# Designing a minibinder against a DUF4426 protein

A phenylalanine on a helix of the target stood out in this site, where it lay beside a stretch of β-strands bearing both hydrophobic and charged side chains. The target was a DUF4426 domain-containing protein from Gammaproteobacteria, and the binder was a 70-residue minibinder. All structures and binding outcomes here were predicted from modeled complexes, not measured.

Target sequence: MQKHKFKHTLLSLALLLCSLTALATDKPNQTDFERYTVRHVIFNSTFILPEIARSYGIKRSKYESLINVSVSELGQSGGLAVKLSGTSRNLLQQQKVLEFIEIKEQGTTYYLAPIKISGEEILHLHLSVVPEGEQAPLEVKFSQKVYSD

Starting binder: QNPDHFTKNLGDSLADFNQARKLYNMAIAEGKSKEEIERLKKEFEKKEKRFKKALKEYLGPGVDPDQFQQ

Here is the predicted structure of the unmutated complex.
Amino acid sequence: MQKHKFKHTLLSLALLLCSLTALATDKPNQTDFERYTVRHVIFNSTFILPEIARSYGIKRSKYESLINVSVSELGQSGGLAVKLSGTSRNLLQQQKVLEFIEIKEQGTTYYLAPIKISGEEILHLHLSVVPEGEQAPLEVKFSQKVYSD
Amino acid sequence: QNPDHFTKNLGDSLADFNQARKLYNMAIAEGKSKEEIERLKKEFEKKEKRFKKALKEYLGPGVDPDQFQQ
């Protein structure tokens, strides 16, 4: 009798572990919520063409990265206008407030903020996103390694 | 256009770019042969170009093609 209960318990625990493993495989540049998707990427500001950087008042420097943020309804393309705020924190616990620029192009909206970097860093990002008509913010947390090349 | 496709392409190209950078930097630090360092430099530059292209596509068209045709 004990062996039959033990086998069923071990099988159930194994299934639970598989479920946890599946949940650990996520989308590193995307955070999904019930009704929205927040897409995010950090890249060095020198990757923006000089003409584009000039058009948006962006400093191109190996010591500055840009975070790009866009928000859509789940399963949709484009970008919604939202209330967006955020911080970056490095491994030395230095926290900076992100100063987002709103960019609207061809009916879509996205956001850019500069982040000063030094050499190679791991940045911890915390974003607060409030889509229009929503009361509670969508909280996005992710980490990304950045380079000052 | 499928938005998940652009996001996945961006993420994949960024990961490839960062891996190529790591291999190139490690090869220099470990004193690998000049042939190996040059090969890894070419891979790094190739992945950088692909990432820049993916990033440009991810940020959107930005320009109406009809405004620039003659």
């Amino acid at each position: 009798m004990q062996k039959h209960k033990f086998k069923h318990t071990l099988l159930s625990l194994a299934l639970l572990l598989c479920s946890l493993t599946a949940l650990a495989t996520d989308k590193p540049n995307q955070t999904d919520f019930e009704r929205y998707t927040v897409r995010h990427v950090i890249f060095n500001s020198t990757f923006i063409l000089p003409e584009i950087a000039r058009s948006y008042g962006i400093k191109r420097s190996k010591y500055e990265s840009l975070i790009n943020v866009s928000v859509s309804e789940l399963g949709q393309s484009g970008g919604l206008a939202v209330k967006l705020s955020g911080t970056s924190r490095n491994l030395l616990q230095q926290q900076k407030v992100l100063e987002f620029i709103e960019i609207k192009e061809q009916g879509t909206t996205y956001y850019l903020a500069p982040i000063k970097i030094s050499g190679e860093e791991i940045l911890h990002l915390h974003l607060s996103v409030v889509p229009e008509g929503e009361q509670a913010p969508l909280e996005v947390k992710f980490s990304q390694k950045v380079y000052s090349d | 256009q499928n938005p998940d496709h652009f996001t996945k392409n961006l993420g994949d190209s960024l990961a490839d770019f960062n891996q190529a950078r790591k291999l190139y930097n490690m090869a220099i630090a470990e004193g690998k042969s000049k042939e190996e360092i040059e090969r890894l430099k070419k891979e790094f530059e190739k992945k950088e170009k692909r990432f820049k292209k993916a990033l440009k596509e991810y940020l959107g068209p930005g320009v109406d093609p009809d405004q620039f045709q003659q």

At the start, binder Phe17, Phe51, Lys52 and Leu55 surrounded that phenylalanine, target Phe47. Binder Leu10 and Tyr58 rested on target Val41, while binder Asp4 and Arg21 formed salt bridges with target Arg39 and Asp149, respectively. Each step made one or more substitutions in the incumbent, the best binder up to that point.

## Step 1: R21Y

For binding to the target, R21Y was predicted to be detrimental. Arg21, on the binder's first helix, had lain against target Tyr147 and paired with Asp149. With tyrosine there, the binder could not be placed reliably. Loss of the positive charge was a plausible cause, and the starting design remained the incumbent.

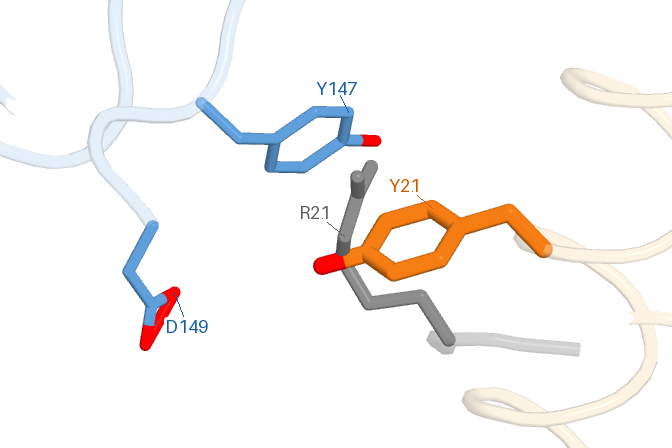
R21Y beside target Tyr147 and Asp149, with the old side chain in gray, the new one in orange and target residues in blue. In every panel, a dashed line is a polar contact in that particular model; the text goes by what most predictions agree on, which may be fewer bonds.

## Step 2: F6K

Predicted binding after F6K was far better than that of the incumbent. Neither phenylalanine nor lysine at this first-helix position touched the target consistently, so direct contacts did not explain the gain, although the binder settled into a different position. F6K was carried forward.

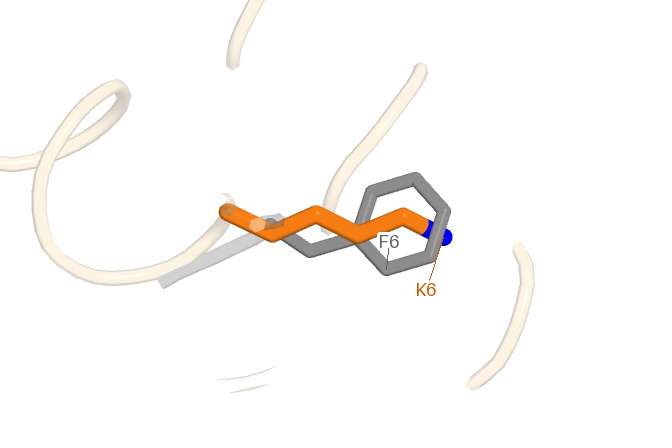
F6K, with no target residue near enough to be drawn.

## Step 3: P61I

Grafting P61I onto the incumbent improved its modeled grip on the target. Pro61, in the loop after the binder's second helix, had made no lasting contact, whereas isoleucine reached target Glu105 and Tyr110. The binder shifted, and its Gly62 gained a backbone-to-backbone hydrogen bond with target Leu49. The hydrophobic side chain and a less constrained backbone may both have helped. P61I was kept.

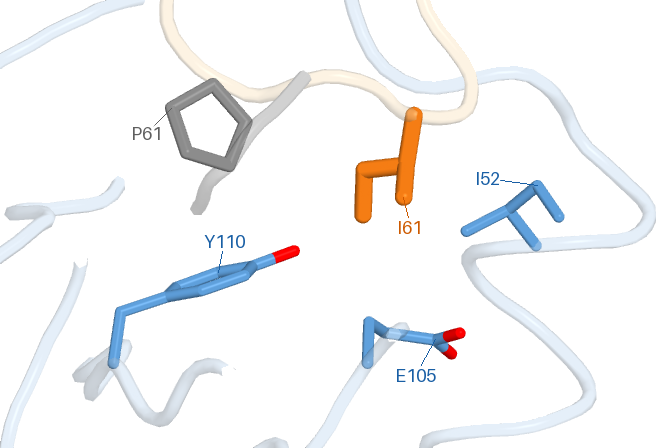
P61I near target Ile52, Glu105 and Tyr110, with the old binder overlaid on the new pose.

## Step 4: N18D

N18D was neutral for predicted binding. Asparagine and aspartate are similar in shape, and both lay against target Tyr147 from the first helix, so the added charge apparently mattered little. The incumbent stood.

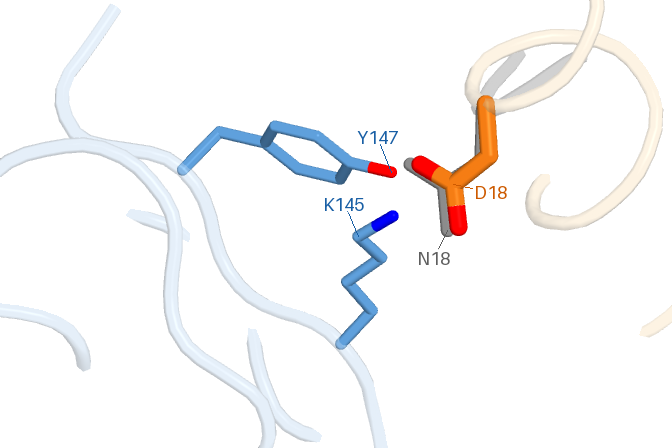
N18D beside target Lys145 and Tyr147.

## Step 5: F51Y

After F51Y, computed binding was far worse than the incumbent's. Phe51, on the second helix, had touched both target Phe43 and Phe47, but tyrosine kept only Phe47. The binder moved, losing the contacts of Thr7 with target Arg39 and Arg21 with target Asp149, along with the Gly62 hydrogen bond. A polar hydroxyl was probably hard to accommodate in this hydrophobic patch, and F51Y was dropped.

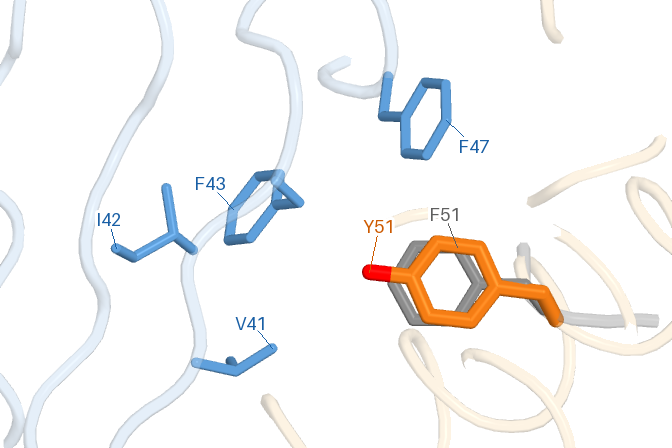
F51Y among target Val41, Ile42, Phe43 and Phe47.

## Step 6: G60P

Adding G60P left the predicted grip about unchanged. Binder Gly60 had no steady partner; proline in this loop met target Tyr110, and binder Ile61 gained contact with target Ile48. The extra contacts brought no clear benefit, and G60P was not kept.

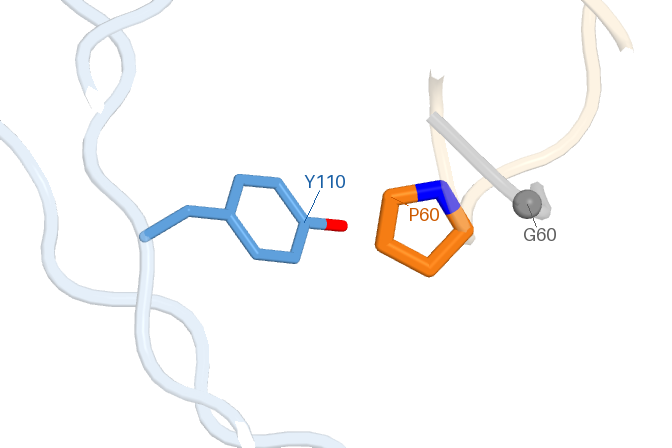
G60P beside target Tyr110.

## Step 7: L10M+F51S+L55W

L10M+F51S+L55W was predicted to be strongly detrimental. Binder Met10 kept target Val41 and added Phe43, Ser51 lost target Phe43, and Trp55 traded target Phe47 for Asn68. As the binder shifted, its Leu59 left target Phe43 and Asn68 for Tyr110, and the Gly62 hydrogen bond broke. Reshaping the hydrophobic center probably spoiled the fit, though no single substitution could be blamed. The set was discarded.

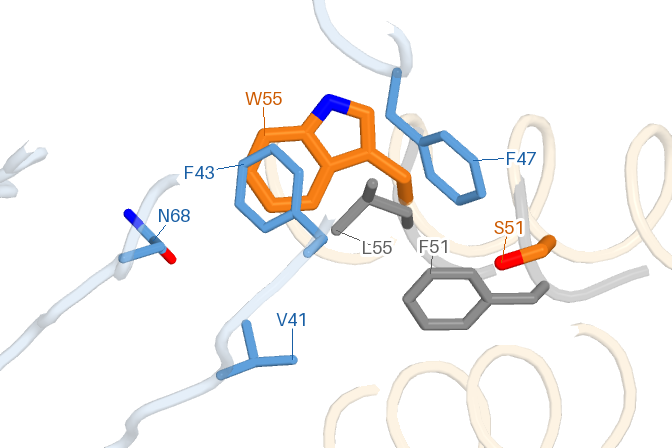
L55W and F51S among target Val41, Phe43, Phe47 and Asn68.

## Step 8: Y58L

Modeled binding after Y58L fell far below that of the incumbent. Tyr58, on the second helix, had covered target Val41, whereas leucine only grazed target Arg39 and Tyr110. A new backbone hydrogen bond from binder Leu59 to target Tyr110 did not compensate. The ring's reach and flat face seemed to suit this strand surface, and tyrosine stayed.

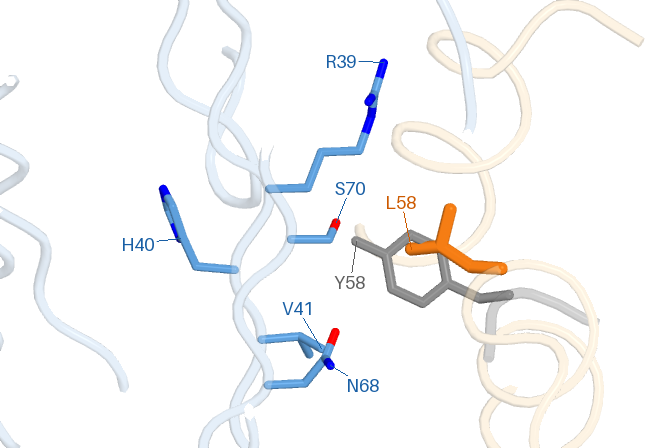
Y58L near target Arg39, His40, Val41, Asn68 and Ser70.

## Step 9: N18D+N25K+E48K

Grafting on N18D+N25K+E48K tightened the predicted grip. Binder Asp18 stayed against target Tyr147. Lys25, on the first helix, formed a salt bridge with target Glu120, where asparagine had made no regular contact. Lys48, on the second helix, lay against target Phe47, which glutamate had only brushed. Since N18D alone had been neutral, one or both lysines probably supplied the gain. All three were carried forward.

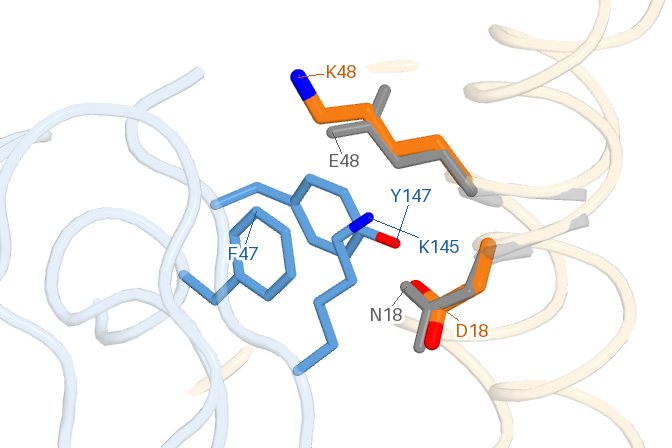
N18D and E48K near target Phe47, Lys145 and Tyr147.

## Step 10: D4E+F17W+R21L

For predicted binding, D4E+F17W+R21L was highly detrimental. Binder Asp4 had engaged target Lys27, Gln30 and Arg39, but the longer glutamate kept only Lys27. Trp17 still met target Phe47, while Leu21 kept target Tyr147 and lost Asp149, which paired with binder Lys48 instead. Disruption of either polar cluster could have contributed, as could the larger ring. The incumbent was retained.

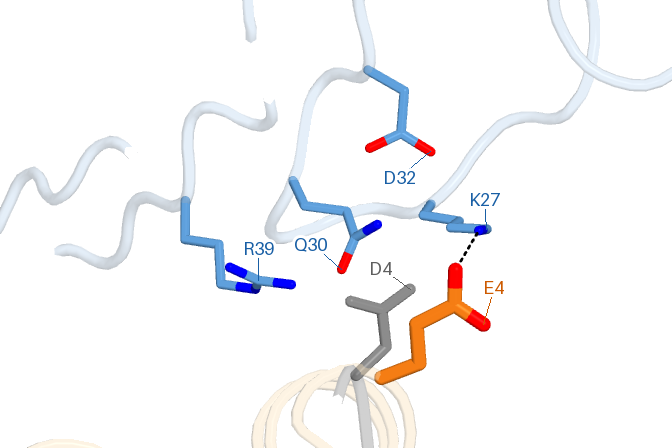
D4E near target Lys27, Gln30, Asp32 and Arg39.

## Step 11: R21K

With R21K, binding was expected to be worse than the incumbent's. Lysine preserved the positive charge and the contact with target Tyr147, yet lost the salt bridge to Asp149. Together with the tyrosine and leucine variants, this suggested a need for arginine's reach and broad guanidinium group. Arg21 stayed.

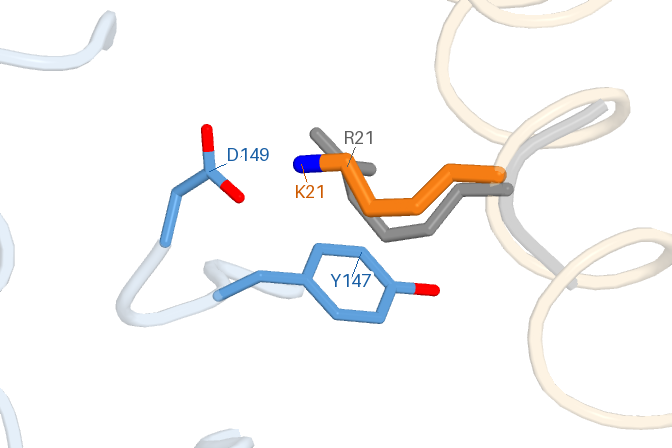
R21K beside target Tyr147 and Asp149.

## Step 12: Q67K

Introducing Q67K left the computed grip much as it was. Gln67, in the binder's tail, had only skimmed target Leu49, and lysine found no stable partner, though binder Ile61 picked up target Glu105. The position seemed peripheral, and Q67K was not adopted.

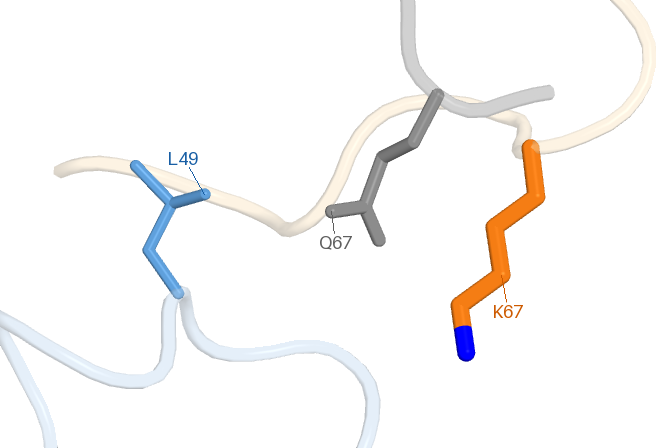
Q67K near target Leu49.

## Step 13: D4F+K25A+L59Y

D4F+K25A+L59Y was predicted to harm binding severely. The model gave no dependable placement, so new contacts could not be read. The set removed the charges with which binder Asp4 had held target Lys27 and Arg39 and binder Lys25 had held target Glu120. It also enlarged Leu59, which had fitted against target Phe43 and Asn68. Any of these could have mattered, and none was kept.

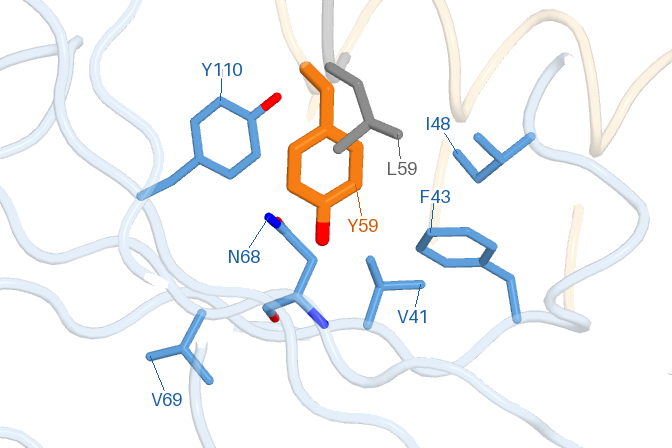
L59Y near target Phe43, Asn68 and Tyr110, with the variant overlaid on the earlier design's pose.

## Step 14: L10I+L14A+I61G

Predicted binding after L10I+L14A+I61G was much poorer than the incumbent's. Binder Ile10 retained only a faint contact with target Val41, Ala14 remained marginal, and Gly61 lost target Tyr110. The binder shifted, pulling its Pro3 off target Gln76 and Ser77 and its Asp4 off target Lys27. Reduced hydrophobic contact was a likely contributor, and the set was dropped.

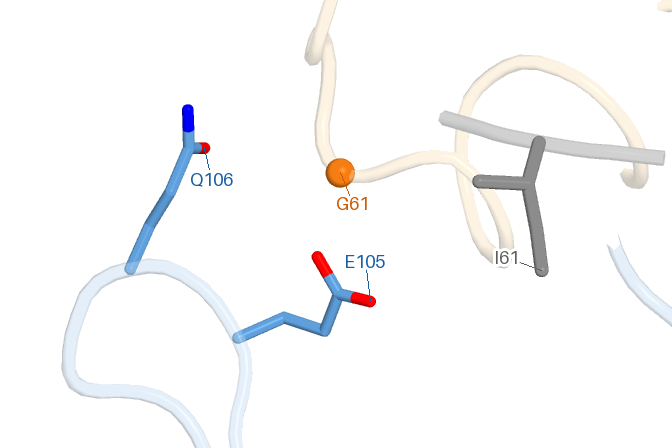
I61G near target Glu105 and Gln106, with the old binder overlaid on the new pose.

## Step 15: P3T+L14S+F44K

Grafting on P3T+L14S+F44K greatly loosened the modeled grip. Near the binder's N-terminus, Thr3 kept target Ser77 but lost Gln76. Binder Leu14 had lightly touched target Val41 and Gln144, and binder Phe44 target Asp149; their polar replacements held nothing steadily. Binder Asp4 also lost target Gln30 and Arg39. The first helix may have been unseated, and the incumbent stood.

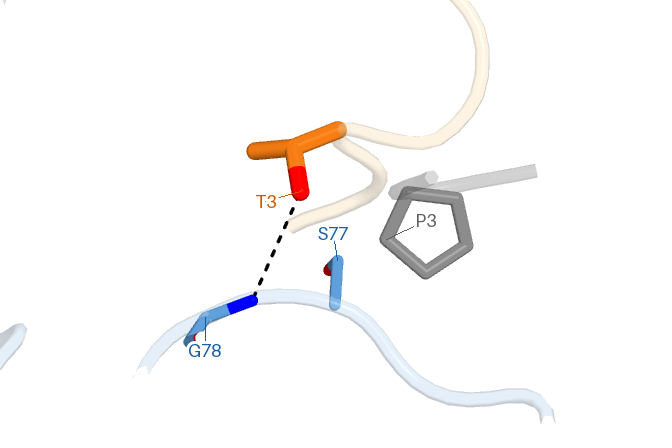
P3T near target Ser77 and Gly78, with the old binder overlaid on the new pose.

## Step 16: T7L+L14V+Y58E

In the prediction, T7L+L14V+Y58E was very detrimental. Binder Thr7 had touched target Asn29 and hydrogen-bonded to Arg39, whereas leucine, lacking a hydroxyl, simply leaned on Arg39. Binder Val14 made only slight contact, Glu58 lost target Val41, and Asp4 lost its salt bridges. The result agreed with step 8 without isolating position 58, and the set was discarded.

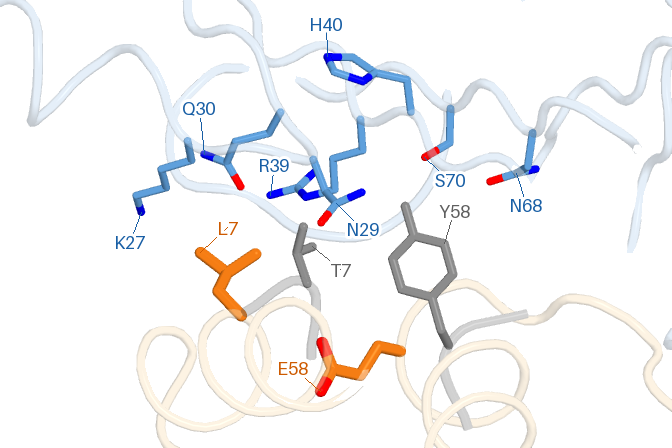
T7L and Y58E near target Asn29, Arg39, His40 and Asn68.

## Step 17: L14I

Computed binding after L14I was far weaker than the incumbent's. Both isomers only grazed the target near Val41, but other first-helix contacts disappeared: binder Asp4 with target Lys27, Thr7 with target Arg39, and Phe17 with target Phe47. Isoleucine branches close to the backbone and may have disturbed how the helix sat. Leu14 stayed.

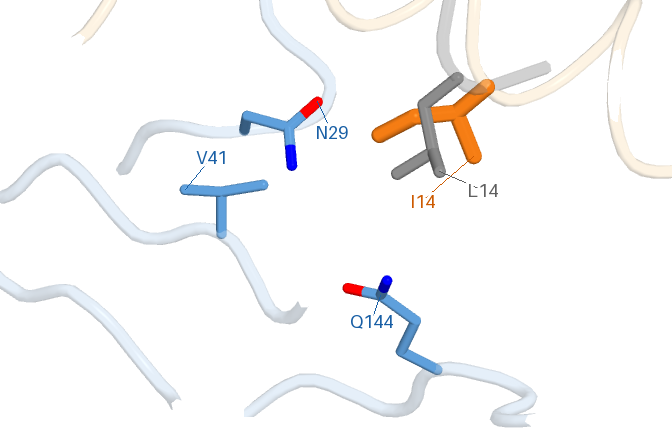
L14I near target Asn29, Val41 and Gln144.

## Step 18: V63A

Adding V63A sharply loosened the predicted grip. Binder Val63 had lightly touched target Phe47, Ile48 and Leu49, whereas alanine sat against target Tyr110 in a shifted pose. Binder Asp4 and Thr7 lost their polar links to target Arg39. Valine's bulk may have helped position the loop, and V63A was dropped.

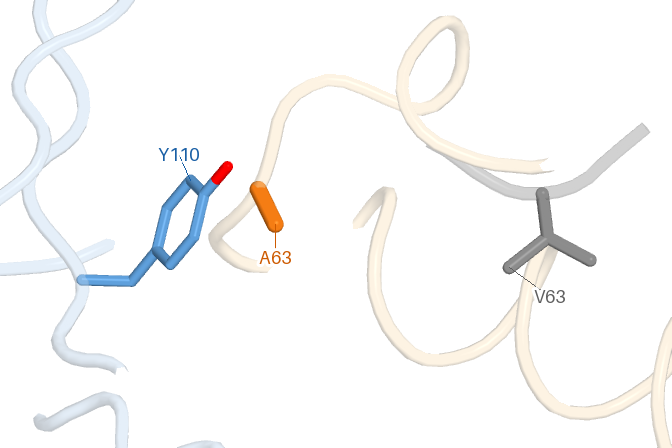
V63A near target Tyr110, with the old binder overlaid on the new pose.

## The final design

The best design was that of step 9, carrying F6K+N18D+N25K+E48K+P61I. It was predicted to bind far better than the starting design, with a confidently modeled interface.

Final binder: QNPDHKTKNLGDSLADFDQARKLYKMAIAEGKSKEEIERLKKEFEKKKKRFKKALKEYLGIGVDPDQFQQ

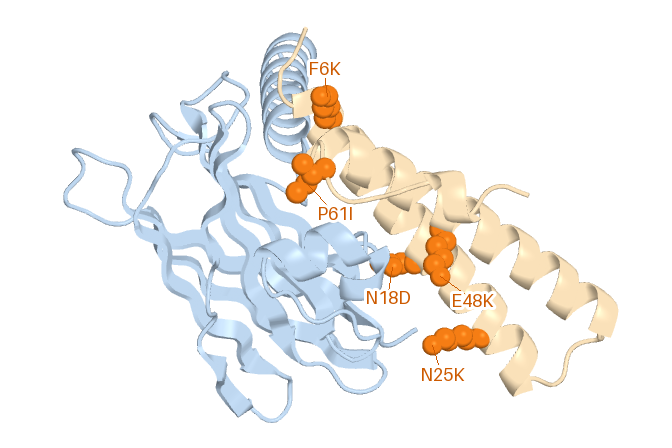
The final complex, with the target in pale blue, the binder in pale orange and side chains that differ from the start as orange spheres.

## What this target wants from a binder

The predictions favored a closely fitted hydrophobic center: binder Phe17, Phe51, Leu55 and Leu59 over the target's Phe43 and Phe47 patch, with Leu10 and Tyr58 on target Val41. In the binder's loop, they favored isoleucine at 61 against target Tyr110, with the Gly62 backbone bonded to target Leu49.

Around that center, the preferred designs had a short acid at 4 and a hydroxyl at 7 for target Arg39, and arginine at 21 for target Asp149. Lysines at 25 and 48, facing target Glu120 and Phe47, were favored as part of a set, and lysine was much preferred to phenylalanine at 6 despite making no steady contact.

The predictions argued against a hydroxyl at 51, losing the ring at 58, or replacing Arg21 even with lysine. They also argued against treating lightly touching residues as free to change, since conservative substitutions of Leu14 and Val63 each carried a large predicted cost.